The binder, an antibody Fv, covers a patch of a bacterial RpiB/LacA/LacB family sugar-phosphate isomerase where a strand and its adjoining loop lie beside a helix. This surface offers a mixture of hydrophobic side chains, charged groups and exposed backbone.

Target: MIIAIGNDHHGFEQKRIIKEQLQLPHYTIEWLDAGSFSTERVDYPSYGIAVARALCKGQAQYGILLCGTGVGMAIVTNRFKGIYAALAWNEELAQKSKEDDNANILVIPSDYVTNEQVVSMITAWLSAPFKGGRYQDRITMIDKLGGAE

Starting binder: VH: EVQLQESGPSLVKPSQTLSLTCSVTGDSITNNAWSWIRKFPGNKLEYMGYITYRGKTDYHPSLKSRISITRDTSKNQHYLQLSSVTTEDTATYYCANFFGTYWGEGTLVTVSA VL: DIVLTQSPATLSVTPGDSVSLSCRASQSVDFELHWYQQKSHESPRLLIKYTSFLESGIPSRFSGSGSGTDFTLSINSVETEDFGMYFCQQSYEFPFTFGGGTKLEIK

Structure prediction before any mutation:
Amino acid sequence: MIIAIGNDHHGFEQKRIIKEQLQLPHYTIEWLDAGSFSTERVDYPSYGIAVARALCKGQAQYGILLCGTGVGMAIVTNRFKGIYAALAWNEELAQKSKEDDNANILVIPSDYVTNEQVVSMITAWLSAPFKGGRYQDRITMIDKLGGAE
Amino acid sequence: EVQLQESGPSLVKPSQTLSLTCSVTGDSITNNAWSWIRKFPGNKLEYMGYITYRGKTDYHPSLKSRISITRDTSKNQHYLQLSSVTTEDTATYYCANFFGTYWGEGTLVTVSA
Amino acid sequence: DIVLTQSPATLSVTPGDSVSLSCRASQSVDFELHWYQQKSHESPRLLIKYTSFLESGIPSRFSGSGSGTDFTLSINSVETEDFGMYFCQQSYEFPFTFGGGTKLEIK
Repeated sequence: MIIAIGNDHHGFEQKRIIKEQLQLPHYTIEWLDAGSFSTERVDYPSYGIAVARALCKGQAQYGILLCGTGVGMAIVTNRFKGIYAALAWNEELAQKSKEDDNANILVIPSDYVTNEQVVSMITAWLSAPFKGGRYQDRITMIDKLGGAE
Repeated sequence: EVQLQESGPSLVKPSQTLSLTCSVTGDSITNNAWSWIRKFPGNKLEYMGYITYRGKTDYHPSLKSRISITRDTSKNQHYLQLSSVTTEDTATYYCANFFGTYWGEGTLVTVSA
Repeated sequence: DIVLTQSPATLSVTPGDSVSLSCRASQSVDFELHWYQQKSHESPRLLIKYTSFLESGIPSRFSGSGSGTDFTLSINSVETEDFGMYFCQQSYEFPFTFGGGTKLEIK
């Protein structure tokens, strides 16, 4: 399982924690790390773009983005066709984003999520199955909007 | 801080195999994908290929029959091998991470009789 | 392969001048066009990613613009440290390719 990961300066420490502590039964995790690589202030959009494009090109299966509120990361990534980025601030939302919406990017609002929560949220999201059926029908409706412009 | 350093012979004879090592410090090579790029005389850059932590590779089509990129996670190193070299392979060789944030210092390899 | 054509090949300027460097792609690369600087005896340095986003630590006198096939790197008020080679690179499709470079030199 290849996961693309990106952060702004707000998410730098939580990215480190995720890469150290995330373990999934029956999977080996490979990282494609877009940065940033320090706590220096950066402009978040380019990191969101790098993660979203890695998914679009099949270089990674899932993406994780960390920034202060997460709102900007969700906005920028959802402009890309085939990207379903979910902003989630607890384990239940992370799980449901996968089950209901087939979220392939989890956006973590680092200023609103504790270091202790972040690994359990990702675990819940990655472990959850997509429901398919009528939930896929809704995704298909979204895809018809021409959204990757 | 992440640092990359290329090493290997500076002179290789035609028809031999060019072998280079990229040593990474400040991060584990399991935390990214890693690329090899070369710069020819006359300032032409060529993206040669990349390797993921688990060994999946993608190579420039013109090099695919001659190139091998490998890694050793225990040494935190990546390796480039280019077989059947000619004088046209004379270049400065760089290693970098996939997104181009970090580059090694580069090493000049001359292919000459 | 996507061919990137940079112009001019050489640009001679006095410190303080403002300049623009051109990169043209043989087919659309959307916005996936990046700029590198390489000074003598140094490694390439990422300046701008995805057309217009400055890499961390790059001075604000550098800017990028364009889309599709036509891209520009602009330097407002060139400083003596800016002289060297400039390369564009596309990441839209593999193999990733570089332009032939523009040399920025002192007049």

Residues are numbered sequentially along each chain, not by an antibody scheme. All structures are computed, and the effect of each edit is inferred from the modelled interface rather than measured. Each mutant is built on and compared with the reference, the best design so far.

## Mutant 1

Heavy-chain F99H changes a CDR-H3 phenylalanine that rests against target L32, D33, A34 and A50. Following this edit, the complex is predicted to be far less stable, and the starting design remains the reference. Histidine reaches only L32 and A34, suggesting that a smaller, more polar ring spans this largely nonpolar site poorly.

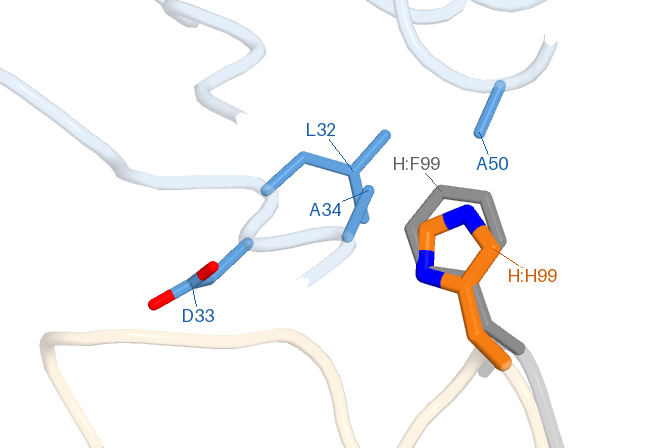
Heavy-chain F99H, with the old side chain gray, the new one orange, and target L32, D33, A34 and A50 blue. Only one of the repeated predictions is pictured each time, with dashes for its possible hydrogen bonds; a bond that most other predictions lack is treated as absent in the text.

## Mutant 2

Heavy-chain K56R and light-chain F94L replace two residues with no steady target contact. In their presence, predicted binding appears enhanced, and both enter the reference. Heavy-chain R56 now touches target I2, while light-chain L94 makes no lasting contact. Arginine's longer reach may explain the gain, but neither edit is tested alone.

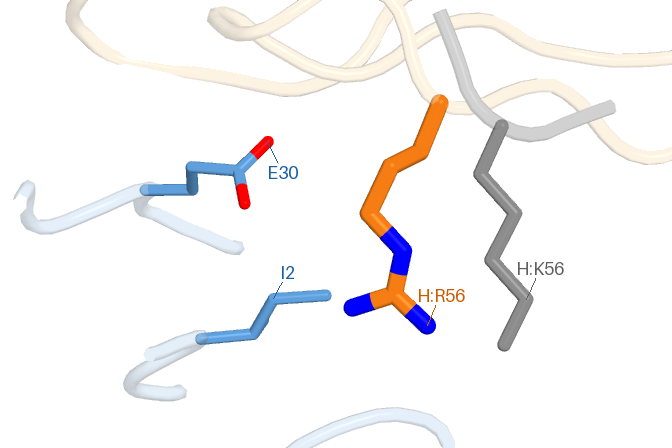
Heavy-chain K56R beside target I2 and E30.

## Mutant 3

Heavy-chain N31H alters a CDR-H1 residue that lies against target K19 and shares a backbone hydrogen bond with it. The edit is predicted to yield a tighter binder and is carried forward. Histidine keeps both interactions, and heavy-chain A33 gains a backbone-to-backbone hydrogen bond with target W31. The ring may help seat the loop against the target strand.

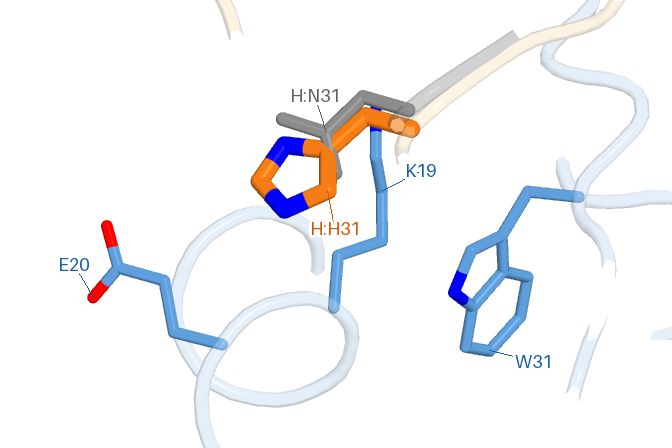
Heavy-chain N31H with target K19, E20 and W31.

## Mutant 4

Light-chain D30G removes a CDR-L1 carboxylate that forms a salt bridge with target R53. Affinity is estimated to be close to that of the reference, which stands. Glycine makes no steady contact, so the bridge seems dispensable, perhaps because light-chain E32 also pairs with R53.

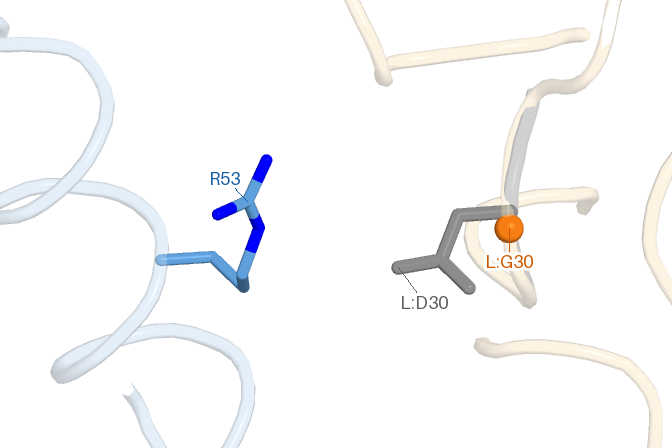
Light-chain D30G near target R53.

## Mutant 5

Heavy-chain N32D/F99V comes with light-chain S56R. Heavy-chain N32 hydrogen-bonds to the backbone of target D33, heavy-chain F99 covers the site around target L32, and light-chain S56 grazes target E40 and V42. The modelled grip loosens greatly, and the edits are dropped. No reliable pose emerges. Losing the phenylalanine is a plausible cause, given mutant 1, but the three effects cannot be separated.

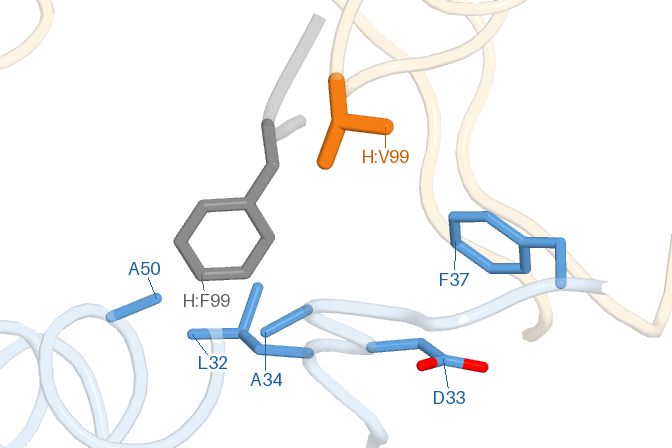
Heavy-chain F99V with target L32, D33, A34, F37 and A50.

## Mutant 6

Light-chain F96Y adds a hydroxyl to a CDR-L3 ring that only brushes target Q59. Following the edit, the Fv is predicted to bind more strongly, and it becomes the reference. Tyrosine hydrogen-bonds to Q59, probably turning a marginal contact into a useful one while preserving the ring.

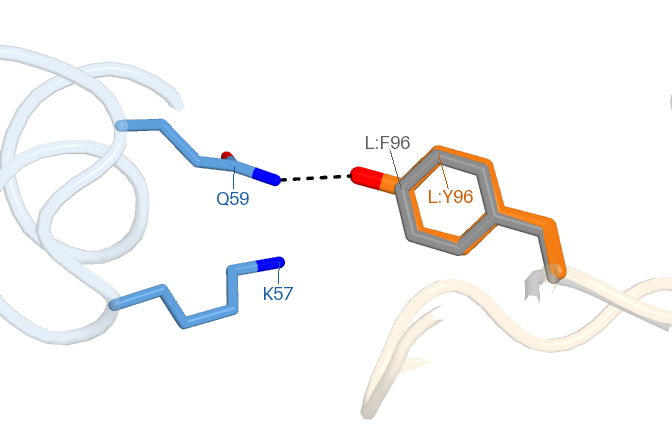
Light-chain F96Y beside target K57 and Q59.

## Mutant 7

Heavy-chain R54K/F99S accompanies light-chain F53Q. Besides the CDR-H3 phenylalanine, this replaces an arginine touching target T28 and E30 and a ring lying on target P45, S46 and I49. The complex is predicted to be far less stable, so the reference stays. The mutant cannot be placed with confidence. Exchanging two aromatic rings for polar groups probably costs hydrophobic burial, though no single edit can be blamed.

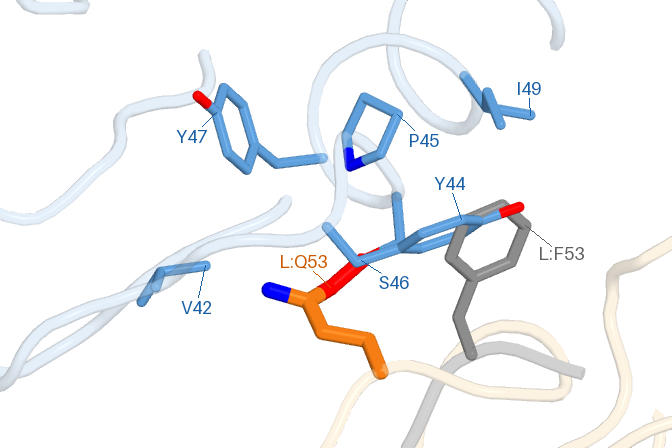
Light-chain F53Q among target residues including P45, S46 and I49.

## Mutant 8

Heavy-chain T52N changes a CDR-H2 threonine that hydrogen-bonds to target E30. With this edit, computed binding appears diminished, and threonine is retained. Asparagine keeps the bond, and heavy-chain R54 gains a salt bridge to E30, but the backbone bond between heavy-chain A33 and target W31 disappears. That pairing may matter more than the added salt bridge.

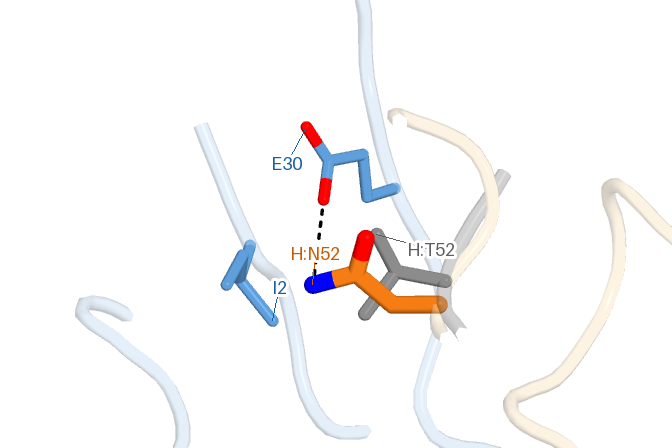
Heavy-chain T52N with target I2 and E30.

## Mutant 9

Light-chain L33V shortens a CDR-L1 residue without steady target contact. It is predicted to yield a binder equivalent to the reference and is not adopted. Valine likewise stays out of the interface, consistent with a tolerated hydrophobic swap.

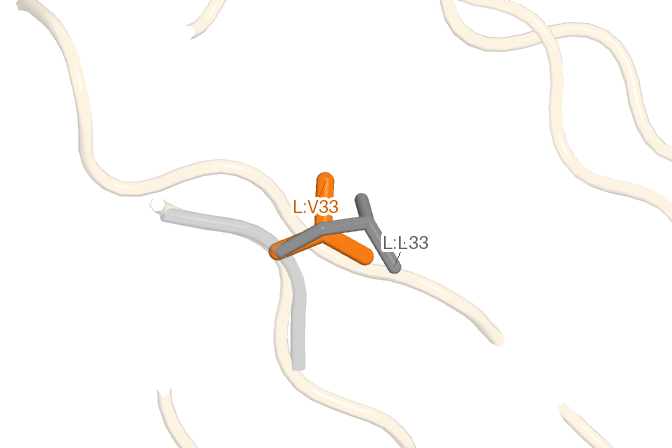
Light-chain L33V, with no target residue close enough to draw.

## Mutant 10

Heavy-chain T101D/Y102H changes two residues touching target F37, while light-chain F31T replaces a ring against target I49, R53 and F80. Estimated affinity is close to that of the reference, which is kept. Both heavy-chain replacements still meet F37, and light-chain T31 hydrogen-bonds to R53. Elsewhere, packing against target E30 and K57 increases and a hydrogen bond to target Y47 is lost. Gains and losses may cancel.

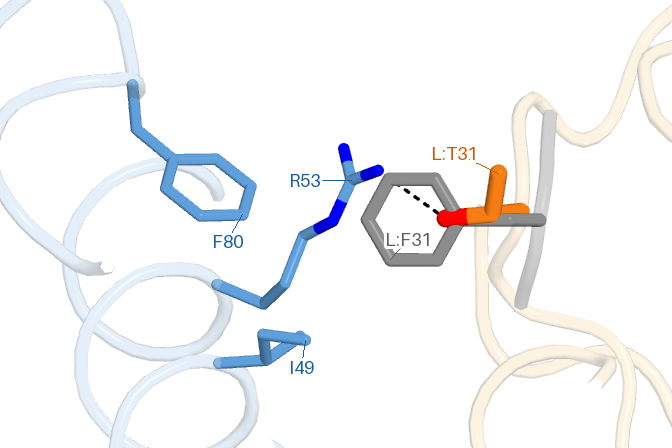
Light-chain F31T beside target I49, R53 and F80.

## Mutant 11

Heavy-chain F99W enlarges the ring that sits on target L32, D33, A34 and A50. The predicted grip loosens sharply, and phenylalanine stays. Tryptophan touches the same residues, but the backbone bonds from heavy-chain H31 and A33 to target K19 and W31 vanish. Its bulk probably displaces CDR-H1, so the site seems sensitive to size as well as polarity.

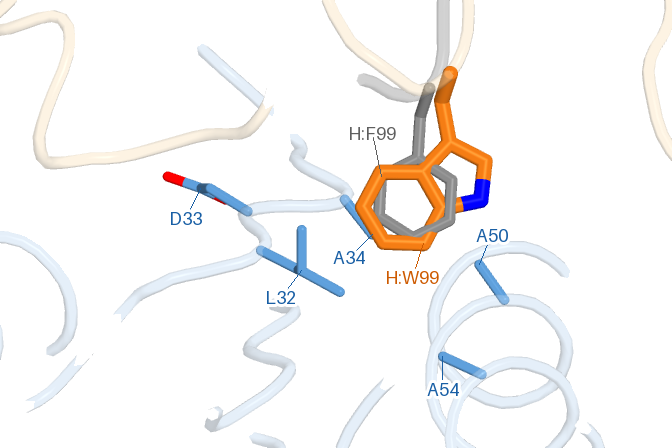
Heavy-chain F99W with target L32, D33, A34, A50 and A54.

## Mutant 12

Light-chain E32K reverses the charge of a CDR-L1 residue that forms salt bridges with target R53 and K57. The Fv is now expected to bind far more weakly, and the edit is discarded. There is no dependable pose to inspect, but repulsion between lysine and these two positive residues is a likely cause.

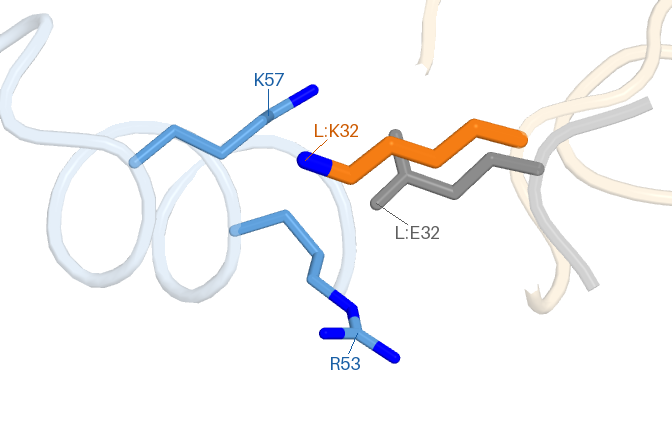
Light-chain E32K laid onto the earlier design's pose, beside target R53 and K57.

## Mutant 13

Heavy-chain H31E/Y53R replaces the histidine on target K19 and a CDR-H2 tyrosine against target T28 and E30. The modelled complex is much less stable, leaving the reference unchanged. The arginine touches E30 and shares a backbone hydrogen bond with it, while heavy-chain R54 gains a salt bridge there but leaves T28. The new glutamate only skims target K19, W31 and D33, and the backbone pairing with W31 is lost. An unseated CDR-H1 may be responsible, through either edit or both.

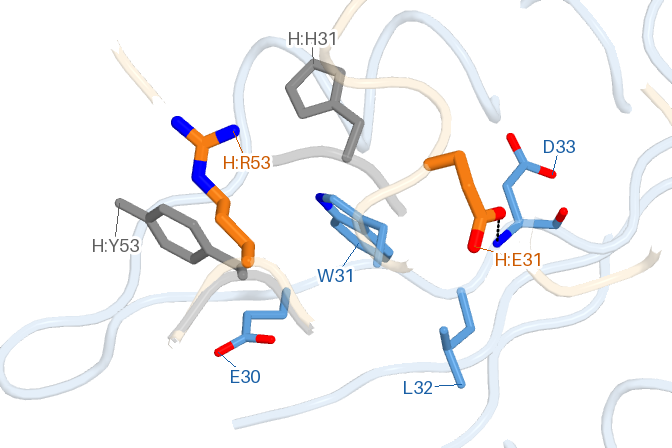
Heavy-chain H31E/Y53R, with the old binder laid onto the new pose, beside target E30, W31, L32 and D33.

## Mutant 14

Heavy-chain H31F/Y53R/F99L changes residues that meet target K19, E30 and L32, respectively, among others. In their presence, predicted binding appears greatly diminished, and none is kept. Without a trustworthy pose, contacts cannot explain the result, although it fits the earlier losses on replacing heavy-chain F99.

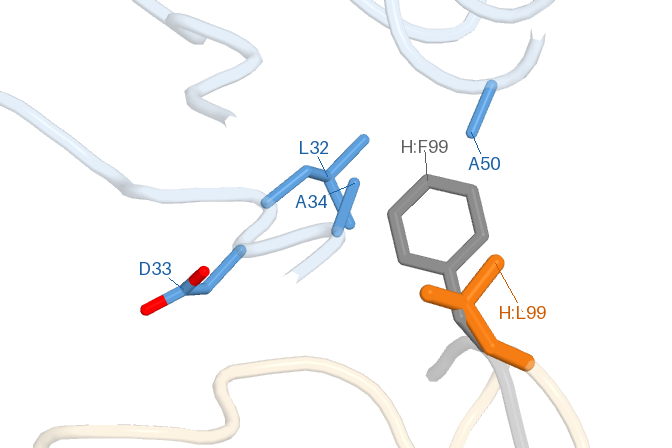
Heavy-chain F99L with target L32, D33, A34 and A50.

## Mutant 15

Heavy-chain N32D is paired with light-chain L33V. The asparagine touches target D33 and bonds to its backbone, whereas the leucine has no steady contact. The pair is predicted to yield a binder on a par with the reference, which remains. Aspartate preserves both interactions, which may explain the tolerance, although light-chain K49 loses its packing against target S46 and its bond to target Y47.

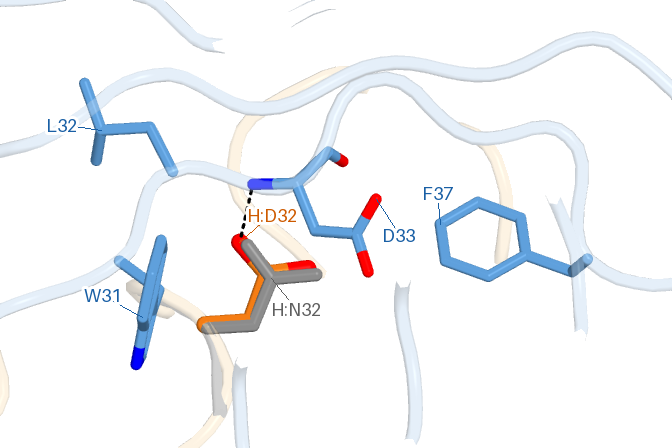
Heavy-chain N32D beside target W31, L32, D33 and F37.

## Mutant 16

Heavy-chain N32D/G100L with light-chain L33V repeats that pair and also replaces a CDR-H3 glycine lacking steady target contact. Affinity is estimated to be higher than that of the reference, and all three edits are adopted. The aspartate still holds target D33, neither the leucine nor the valine makes steady contact, and light-chain K49 loses packing against target S46. Comparison with mutant 15 points to G100L, at least in this background. The contacts do not explain the gain, but replacing a flexible glycine might steady the neighbouring heavy-chain F99.

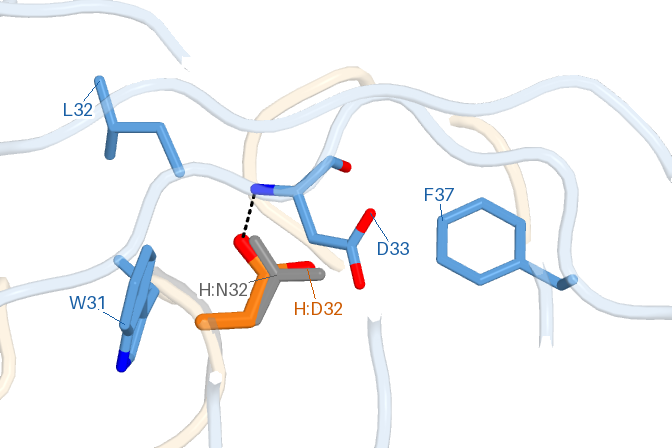
Heavy-chain N32D in this mutant, with target W31, L32, D33 and F37.

## What the target asks of a binder

Mutant 16 is the best design overall and is predicted to bind far better than the start. It carries heavy-chain N31H/N32D/K56R/G100L and light-chain L33V/F94L/F96Y.

Final binder: VH: EVQLQESGPSLVKPSQTLSLTCSVTGDSITHDAWSWIRKFPGNKLEYMGYITYRGRTDYHPSLKSRISITRDTSKNQHYLQLSSVTTEDTATYYCANFFLTYWGEGTLVTVSA VL: DIVLTQSPATLSVTPGDSVSLSCRASQSVDFEVHWYQQKSHESPRLLIKYTSFLESGIPSRFSGSGSGTDFTLSINSVETEDFGMYFCQQSYELPYTFGGGTKLEIK

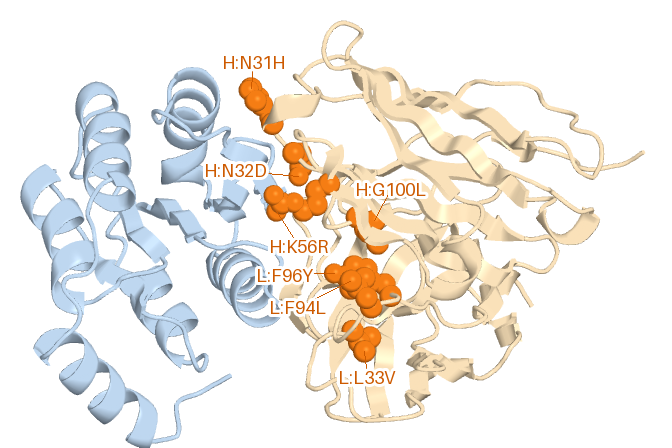
The final complex, with the target pale blue, the binder pale orange, and side chains that differ from the start as orange spheres.

In the heavy chain, the predictions favor phenylalanine at 99, spanning target L32 to A34 and A50, with leucine beside it at 100. They favor histidine at 31 and threonine at 52, a combination that accompanies backbone pairing with target W31. Arginine at 56 reaches target I2 and, in the final model, E30, though its benefit is seen only together with light-chain F94L.

In the light chain, they favor glutamate at 32, facing target R53 and K57, and tyrosine at 96, bonding to target Q59. Light-chain positions 30 and 33 appear more permissive, as do light-chain 31 and heavy-chain 101 and 102 when changed together.

The predictions argue against a more polar or bulkier ring at heavy-chain 99, a positive charge at light-chain 32, and edits that break the backbone pairing of CDR-H1 with the target, even when a new salt bridge forms in exchange.